# A minibinder for a Novosphingobium DUF1684 domain-containing protein

The site on this DUF1684 domain-containing protein from Novosphingobium poses a problem of mixed chemistry. Nonpolar side chains lie along strands and loops with exposed backbone, and charges of both signs flank them. A binder has to cover the greasy surface while giving partners to the polar groups it buries.

Target sequence: MKRAARATLALLALVSSPMLLAQDRAPARGERVALALATAQNAQGKKDRRELASALAVIDRSGAHPLAEWNGTDPVPQWRALVPDTAPPMRGSPLGPGYRSGQIMGGRSESFEQVFLSGQKASIALSTPGNAPISLHVLDPERKPVCVIRNTKRTCHWVPIFTQRYTIEVHNSGDGVADYFLVID

Starting design, a 63-residue minibinder: QSSSSSLSEEEKEELIRRILDRLRELWYYYFGQDGDGEGDEEEYEMYMKNAREQLRRYLRRQQ

Computed backbone of the complex, before any changes:
């Protein structure tokens, strides 16, 4: 009885092990970069140089780069200037995730276009420095949703049938202004 | 090709079924349980519904 009870407990502990669940929930590269961008902004606001350096290391190791068609101000170089003691950053890679940021007033939306390639995995990750309820839709040229991010879900995936220009719409359903980061991988 | 505009409705639907089967295989390859985390059933159903509609529109334009 005691050995059978110990074996049962060991099996339950193995099945419910946080290590196994953590591996199954390990975030994809784009999701890690989106979280790191939000973390970096919060760390900069708190003047927490150690946390900022740690977040930048994630962004750099991923080979992340600003999206080519994004005309906004890339915050990463400015953040790097605040932590000059870190190892030199790796340059972004065309194979690395692409990112952008934005700021949306409560109740408003913004949109932009992105080309995705037929038959190739398309993944989007969304993050916010705060808790604002930011949602996202990816719409095909007929404005049909192919991918949706809302509520606690922070990623969206699909496989494009055709190489097309998609519309990415980001909506802030909250009451105040919110910043967001978006990563395509 | 223009001569293929003679595809019957049955032939079009069979072609759609074959393409959707390939998309299902790619979906599970990329996003299955051993892939990038949870396979969201709602996300999958929306994807497959949209894919079928896109393919039907495409084949109608080829007439």

All structures and binding changes here were computed, and none was confirmed by measurement.

The binder began with two helices, joined by a loop, lying across target H157 through F162. Its acids reached target K153, and its arginines met target D140 and E142. Each round altered the parent, meaning the best design up to then.

## Round 1: D36S/E43K/Y47W

Applied to this binder, D36S/E43K/Y47W was predicted to be highly detrimental to binding. The variant could not be placed reliably. In the parent, D36 had no stable partner, E43 formed a salt bridge with target K153, and Y47 hydrogen-bonded to target V159's backbone. Lysine facing lysine plausibly hurt, though no swap was isolated.

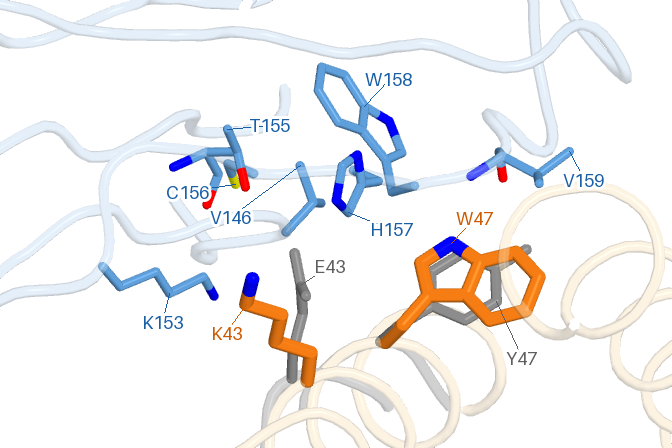
E43K/Y47W laid onto the parent's pose, with old side chains gray, new ones orange, and target residues including K153, H157 and V159 blue. Throughout, dashed lines are the polar contacts of just the one model drawn; the description keeps to bonds found in a majority of the models.

## Round 2: Y30V/L55Y/R57M

Y30V/L55Y/R57M made predicted binding much weaker, leaving no trustworthy placement. Binder Y30 had covered target K121 and V159, L55 had leaned on target I161, and R57 had paired with target D140. Shortening the first, enlarging the second or neutralizing the third could each have contributed.

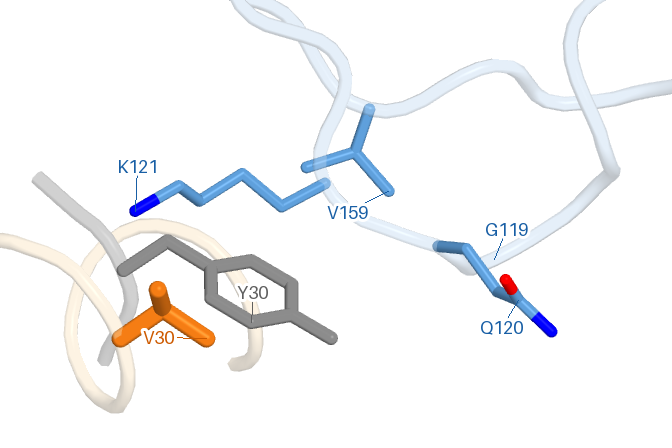
Y30V laid onto the parent's pose, near target K121 and V159.

## Round 3: F31Y/D36Q/R61E

Predicted binding with F31Y/D36Q/R61E worsened sharply, and the complex was uncertain. Binder F31 had nestled among target K121, H157, W158 and V159, where an added hydroxyl might be hard to accommodate. R61E turned a salt-bridge partner of target E142 into a like charge. Neither effect could be separated from the loop swap.

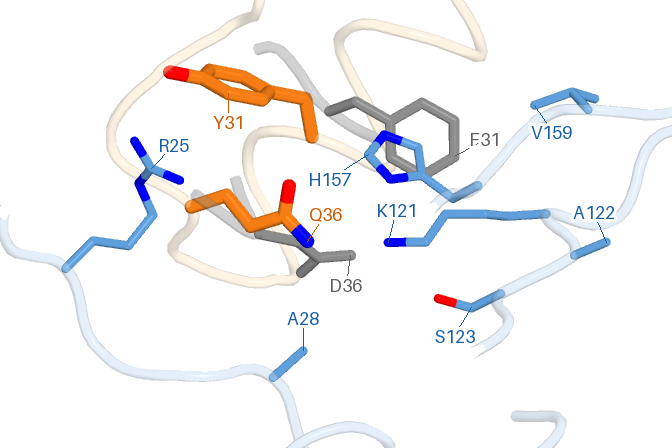
F31Y/D36Q with target R25, K121, H157 and V159.

## Round 4: Y58F

For Y58F, the takeaway was that predicted binding held steady. Both rings at this second-helix position rested against target F162, suggesting that the hydroxyl added little. The parent kept its tyrosine.

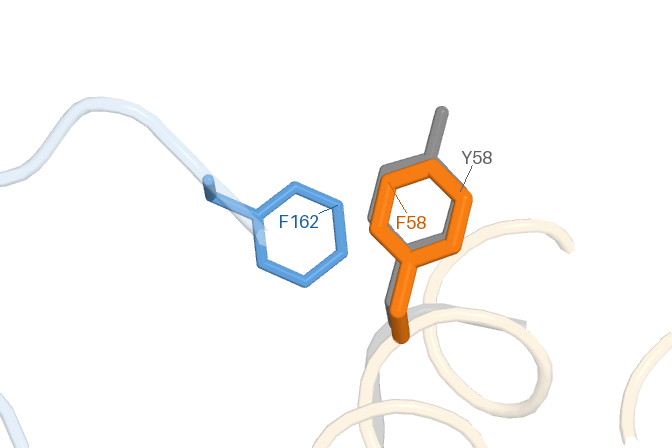
Y58F beside target F162.

## Round 5: F31L/D36W/Q54S

The computed binding call for F31L/D36W/Q54S was a loss, with no dependable arrangement to inspect. The swaps removed binder F31's ring, put bulk in the loop and shortened Q54, which had reached target I161. Reduced coverage was a possible cause, but blame could not be assigned.

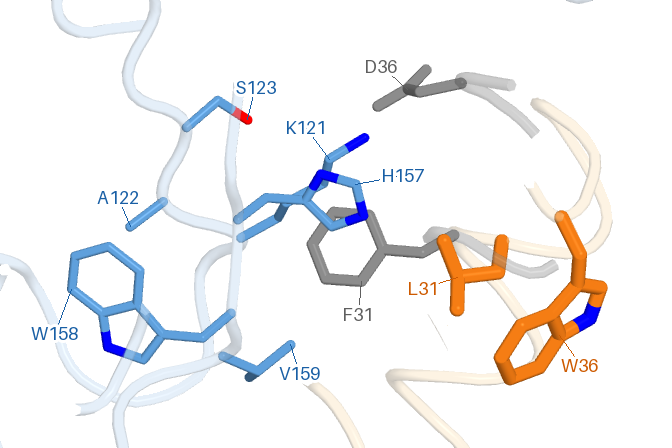
F31L/D36W near target K121, H157, W158 and V159.

## Round 6: W27M

In the W27M variant, the binder's predicted hold on the target was weaker. Tryptophan had extended from the first helix onto target H157 and W158, whereas the methionine variant had no reliable placement. A flexible chain probably could not replace the broad, rigid indole.

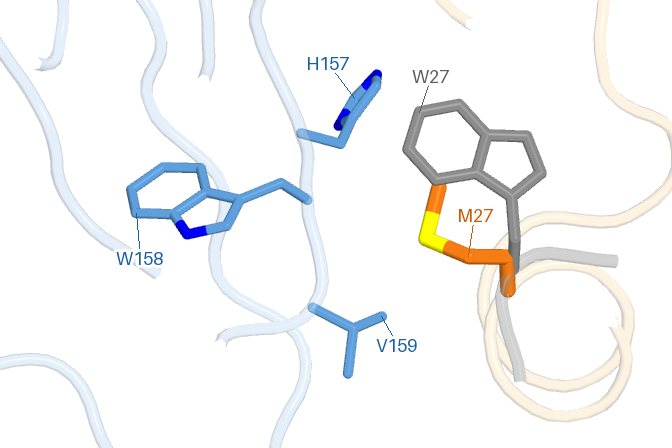
W27M laid onto the parent's pose, by target H157, W158 and V159.

## Round 7: E42D

E42D was predicted to be neutral for binding. Neither acid at this second-helix position engaged the target consistently, and the charge was conserved. The swap was not retained.

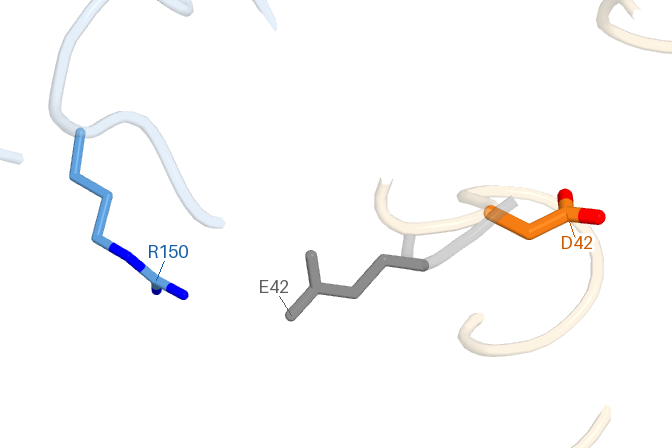
E42D with target R150.

## Round 8: E43F

E43F made modelled binding far weaker and left the binder's position unresolved. Glutamate had paired with target K153, lain against H157 and hydrogen-bonded to that histidine's backbone. A phenyl ring can make neither polar interaction. Together with round 1, this suggested that the spot favored an acid.

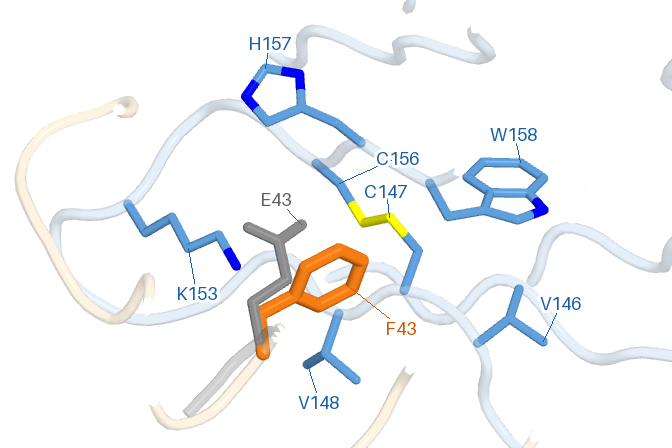
E43F laid onto the parent's pose, among target V148, K153 and H157.

## Round 9: Q54F

With Q54F, predicted binding worsened greatly, and no credible complex emerged. Glutamine had touched target I161, which might seem to invite a hydrophobic replacement. However, target D140 and Q164 lay nearby, so a bulky ring may have crowded a partly polar spot.

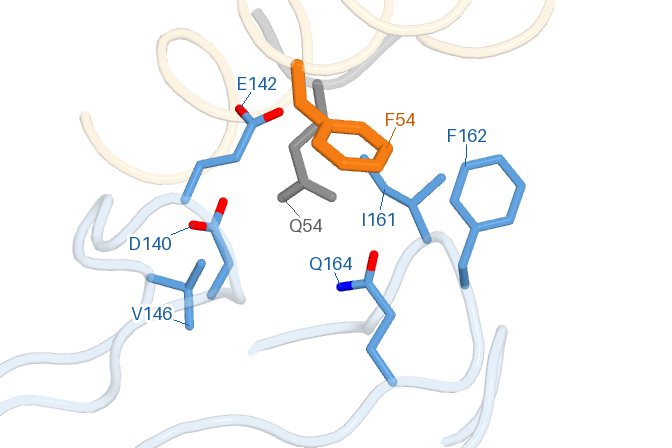
Q54F near target D140, I161, F162 and Q164.

## Round 10: L23N

The takeaway for L23N was a large improvement in predicted binding. Leucine on the first helix had simply touched target I161. Asparagine kept that contact, added one with target V159 and hydrogen-bonded to its backbone, probably satisfying a polar group that leucine could only cover.

The binder also resettled. Its L20 reached target I161 and W27 reached V159, while E43 lost its bond to the H157 backbone and M46 left target C147 and V148. This variant became the parent.

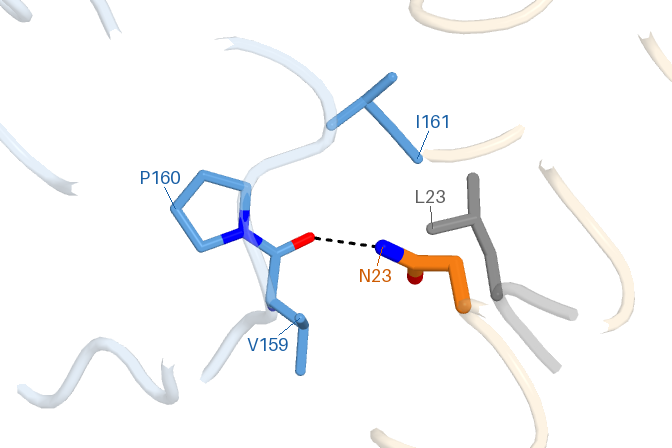
L23N against target V159, P160 and I161.

## Round 11: L55M

The predicted binding call for L55M was no change. Methionine met target I161 and F162 just as leucine did, although binder L20 slipped off I161. Either nonpolar chain seemed adequate, and leucine stayed.

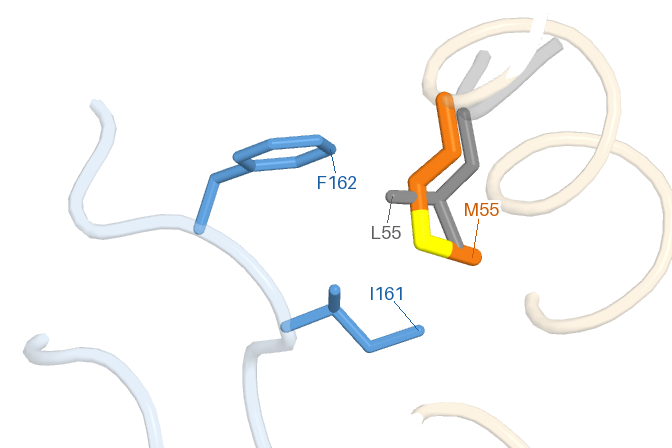
L55M beside target I161 and F162.

## Round 12: E41D

In the E41D variant, the binder's modelled hold was stronger. Neither acid had a lasting target partner, so direct contacts did not explain the gain. Elsewhere, binder Y30 gained a hydrogen bond to target G119's backbone and contact with Q120, and binder E38 reached target H157. Some contacts of binder L20, N23 and E43 lapsed. Aspartate may have acted indirectly by shaping the start of the second helix. E41D was carried forward.

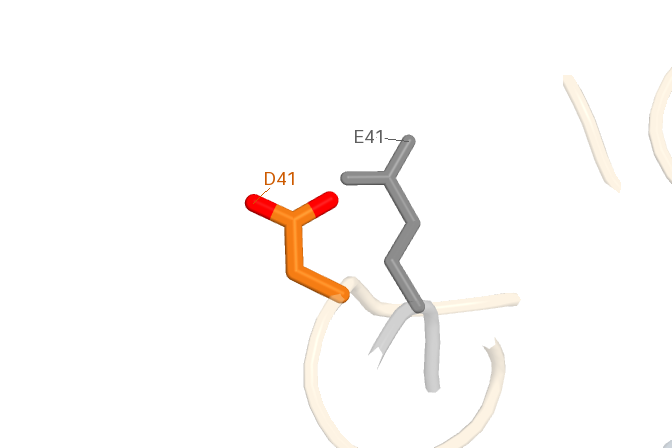
E41D, with no target residue close enough to draw.

## Round 13: G37E/G39A/A51S

G37E/G39A/A51S was predicted to be detrimental to binding. In the loop, G37's backbone bond to target R25 gave way to a glutamate that paired with target K121 and hydrogen-bonded to S123 and H157, though close to the like-charged D185. Binder A39 pressed against H157, which glycine had only grazed, and S51 kept alanine's contact with target I161.

Binder W27 lost target V159, and E38 lost H157. Restricting the loop or placing a hydroxyl against isoleucine might have outweighed the new bonds, but the swaps were not separated.

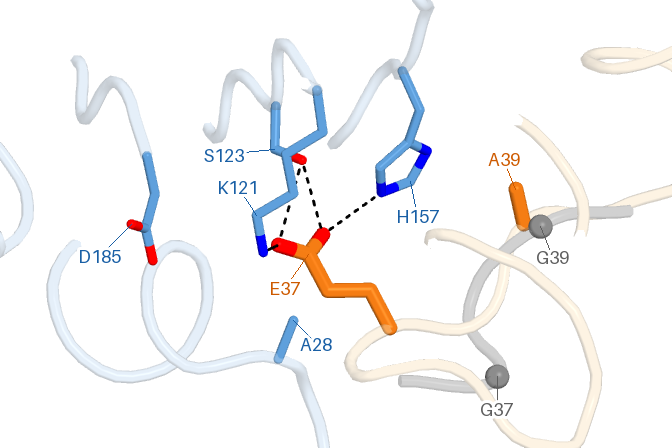
G37E/G39A, with the old binder laid onto the new pose, near target K121, S123, H157 and D185.

## Round 14: R18A

R18A made predicted binding weaker. Neither residue at this first-helix position held a target contact, leaving the cause unclear. The binder nevertheless moved: its E43 stopped lying against target K153 and E38 left H157, while its second helix gained contacts with target P145, V146 and V148. The arginine may have supported the binder's own fold.

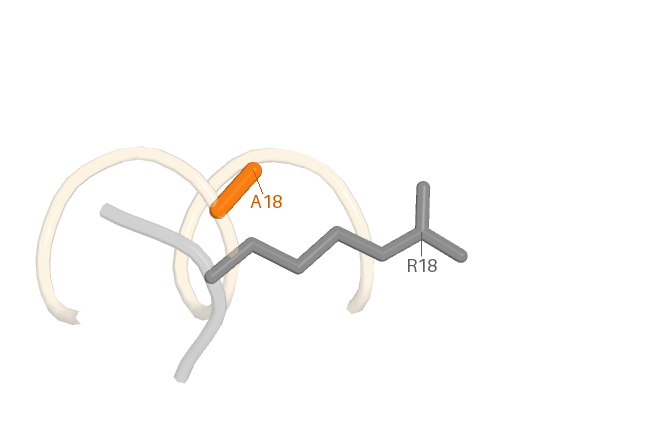
R18A, with no target residue near enough to show.

## Round 15: I19A/G37E/Y47N

Predicted binding with I19A/G37E/Y47N improved. Binder position 19 only brushed target I161, before and after. E37 again engaged target K121, S123 and H157 despite nearby D185. N47 preserved tyrosine's contact with target W158 and its bond to the V159 backbone, using a much smaller side chain.

Binder W27 gained target H157, F31 gained V159, and G35's backbone bonded to target R25. Since G37E also appeared in round 13's loss, its companions evidently mattered, and no single swap could be credited. All three entered the parent.

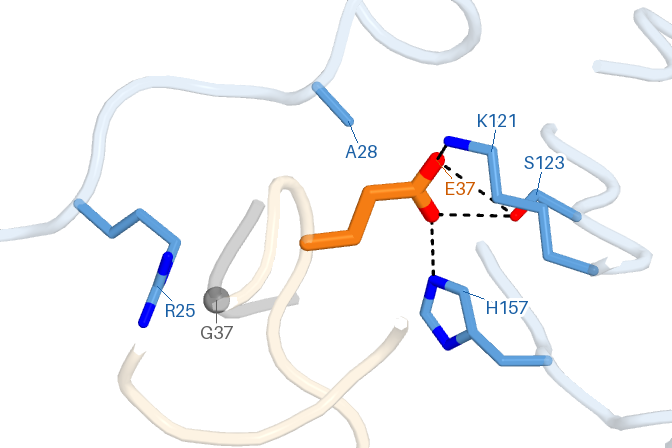
G37E among target R25, A28, K121, S123 and H157.

## Round 16: D36E/A51Y/R57Y

For D36E/A51Y/R57Y, the computed takeaway was that binding deteriorated. Binder position 36 lost its faint contact with target R25 and K121, and Y57 gave up arginine's salt bridge to target E142. Y51 still touched target I161 and added a bond to the V159 backbone, but binder N23 lost I161 and W27 lost H157 and W158. The larger residue at 51 may have displaced the first helix, though the missing salt bridge could also have mattered.

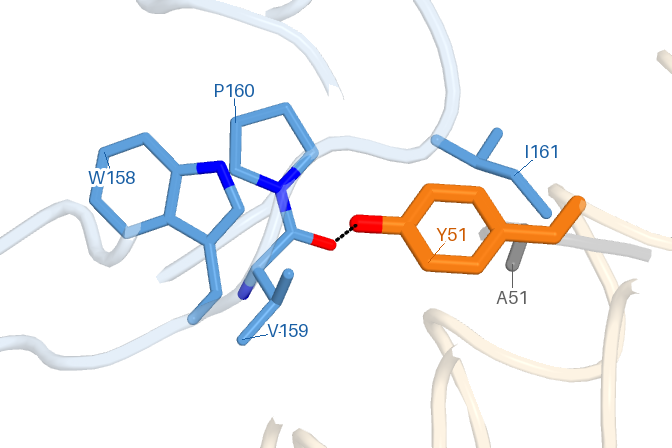
A51Y beside target W158 through I161.

## Round 17: Y30Q/Q33I/M46F

The modelled binding call for Y30Q/Q33I/M46F was a loss. Binder Q30 kept the bond to target G119's backbone and added one to K121's, but lost tyrosine's contact with V159. With I33, the backbone bonds from binder positions 33 and 35 to target R25 disappeared. F46 added target P145 to methionine's contacts with V146 and V148.

Binder L26 also left target V159, and W27 left H157. Thinner coverage and a looser loop probably outweighed the additions, though no swap was tested alone.

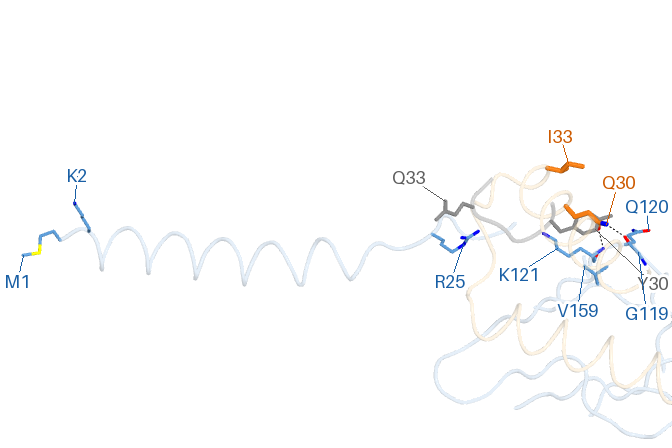
Y30Q/Q33I near target R25, G119, K121 and V159.

## The resulting design

The best design came from round 15 and carried I19A/L23N/G37E/E41D/Y47N. It was predicted to bind far better than the start, with a confidently modelled interface.

Final sequence: QSSSSSLSEEEKEELIRRALDRNRELWYYYFGQDGDEEGDDEEYEMNMKNAREQLRRYLRRQQ

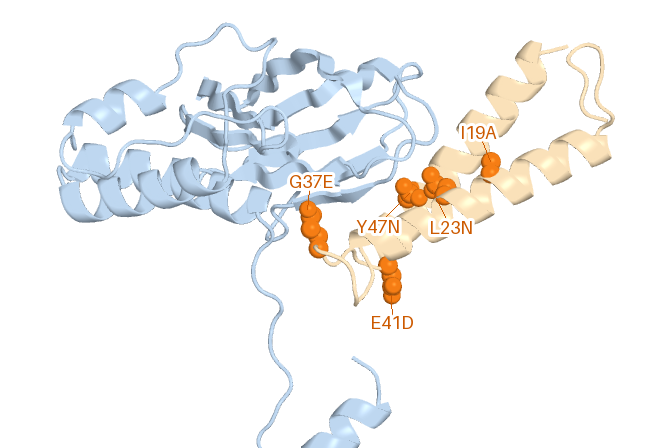
The final complex, with the target pale blue, the binder pale orange and side chains changed from the start shown as orange spheres.

## What this target wants

The predictions favored aromatic coverage of target K121 and H157 through V159 by binder W27, Y30 and F31, with the most direct evidence for W27. Beside those rings, they favored small amides that bond to the V159 backbone: N23 gave a large predicted gain alone, and N47 belonged to an improved combination. Target I161 and F162 were covered by a small A51, leucine or methionine at 55, and tyrosine or phenylalanine at 58. Binder M46 covered target V146 and V148.

Around this core, the favored design matched polar partners. Binder E43 and D40 faced target K153, E37 faced K121, R57 and R61 faced E142, and Q54 bonded to D140 and Q164. The loop's backbone held target R25.

The predictions argued against phenylalanine at 43 or 54 and methionine at 27. Combinations that reversed interface charges also fared badly, as did those that added hydrogen bonds while loosening the aromatic contacts. Even away from the interface, they favored aspartate over glutamate at 41 and arginine over alanine at 18, so a residue without target contacts should not be assumed free to change.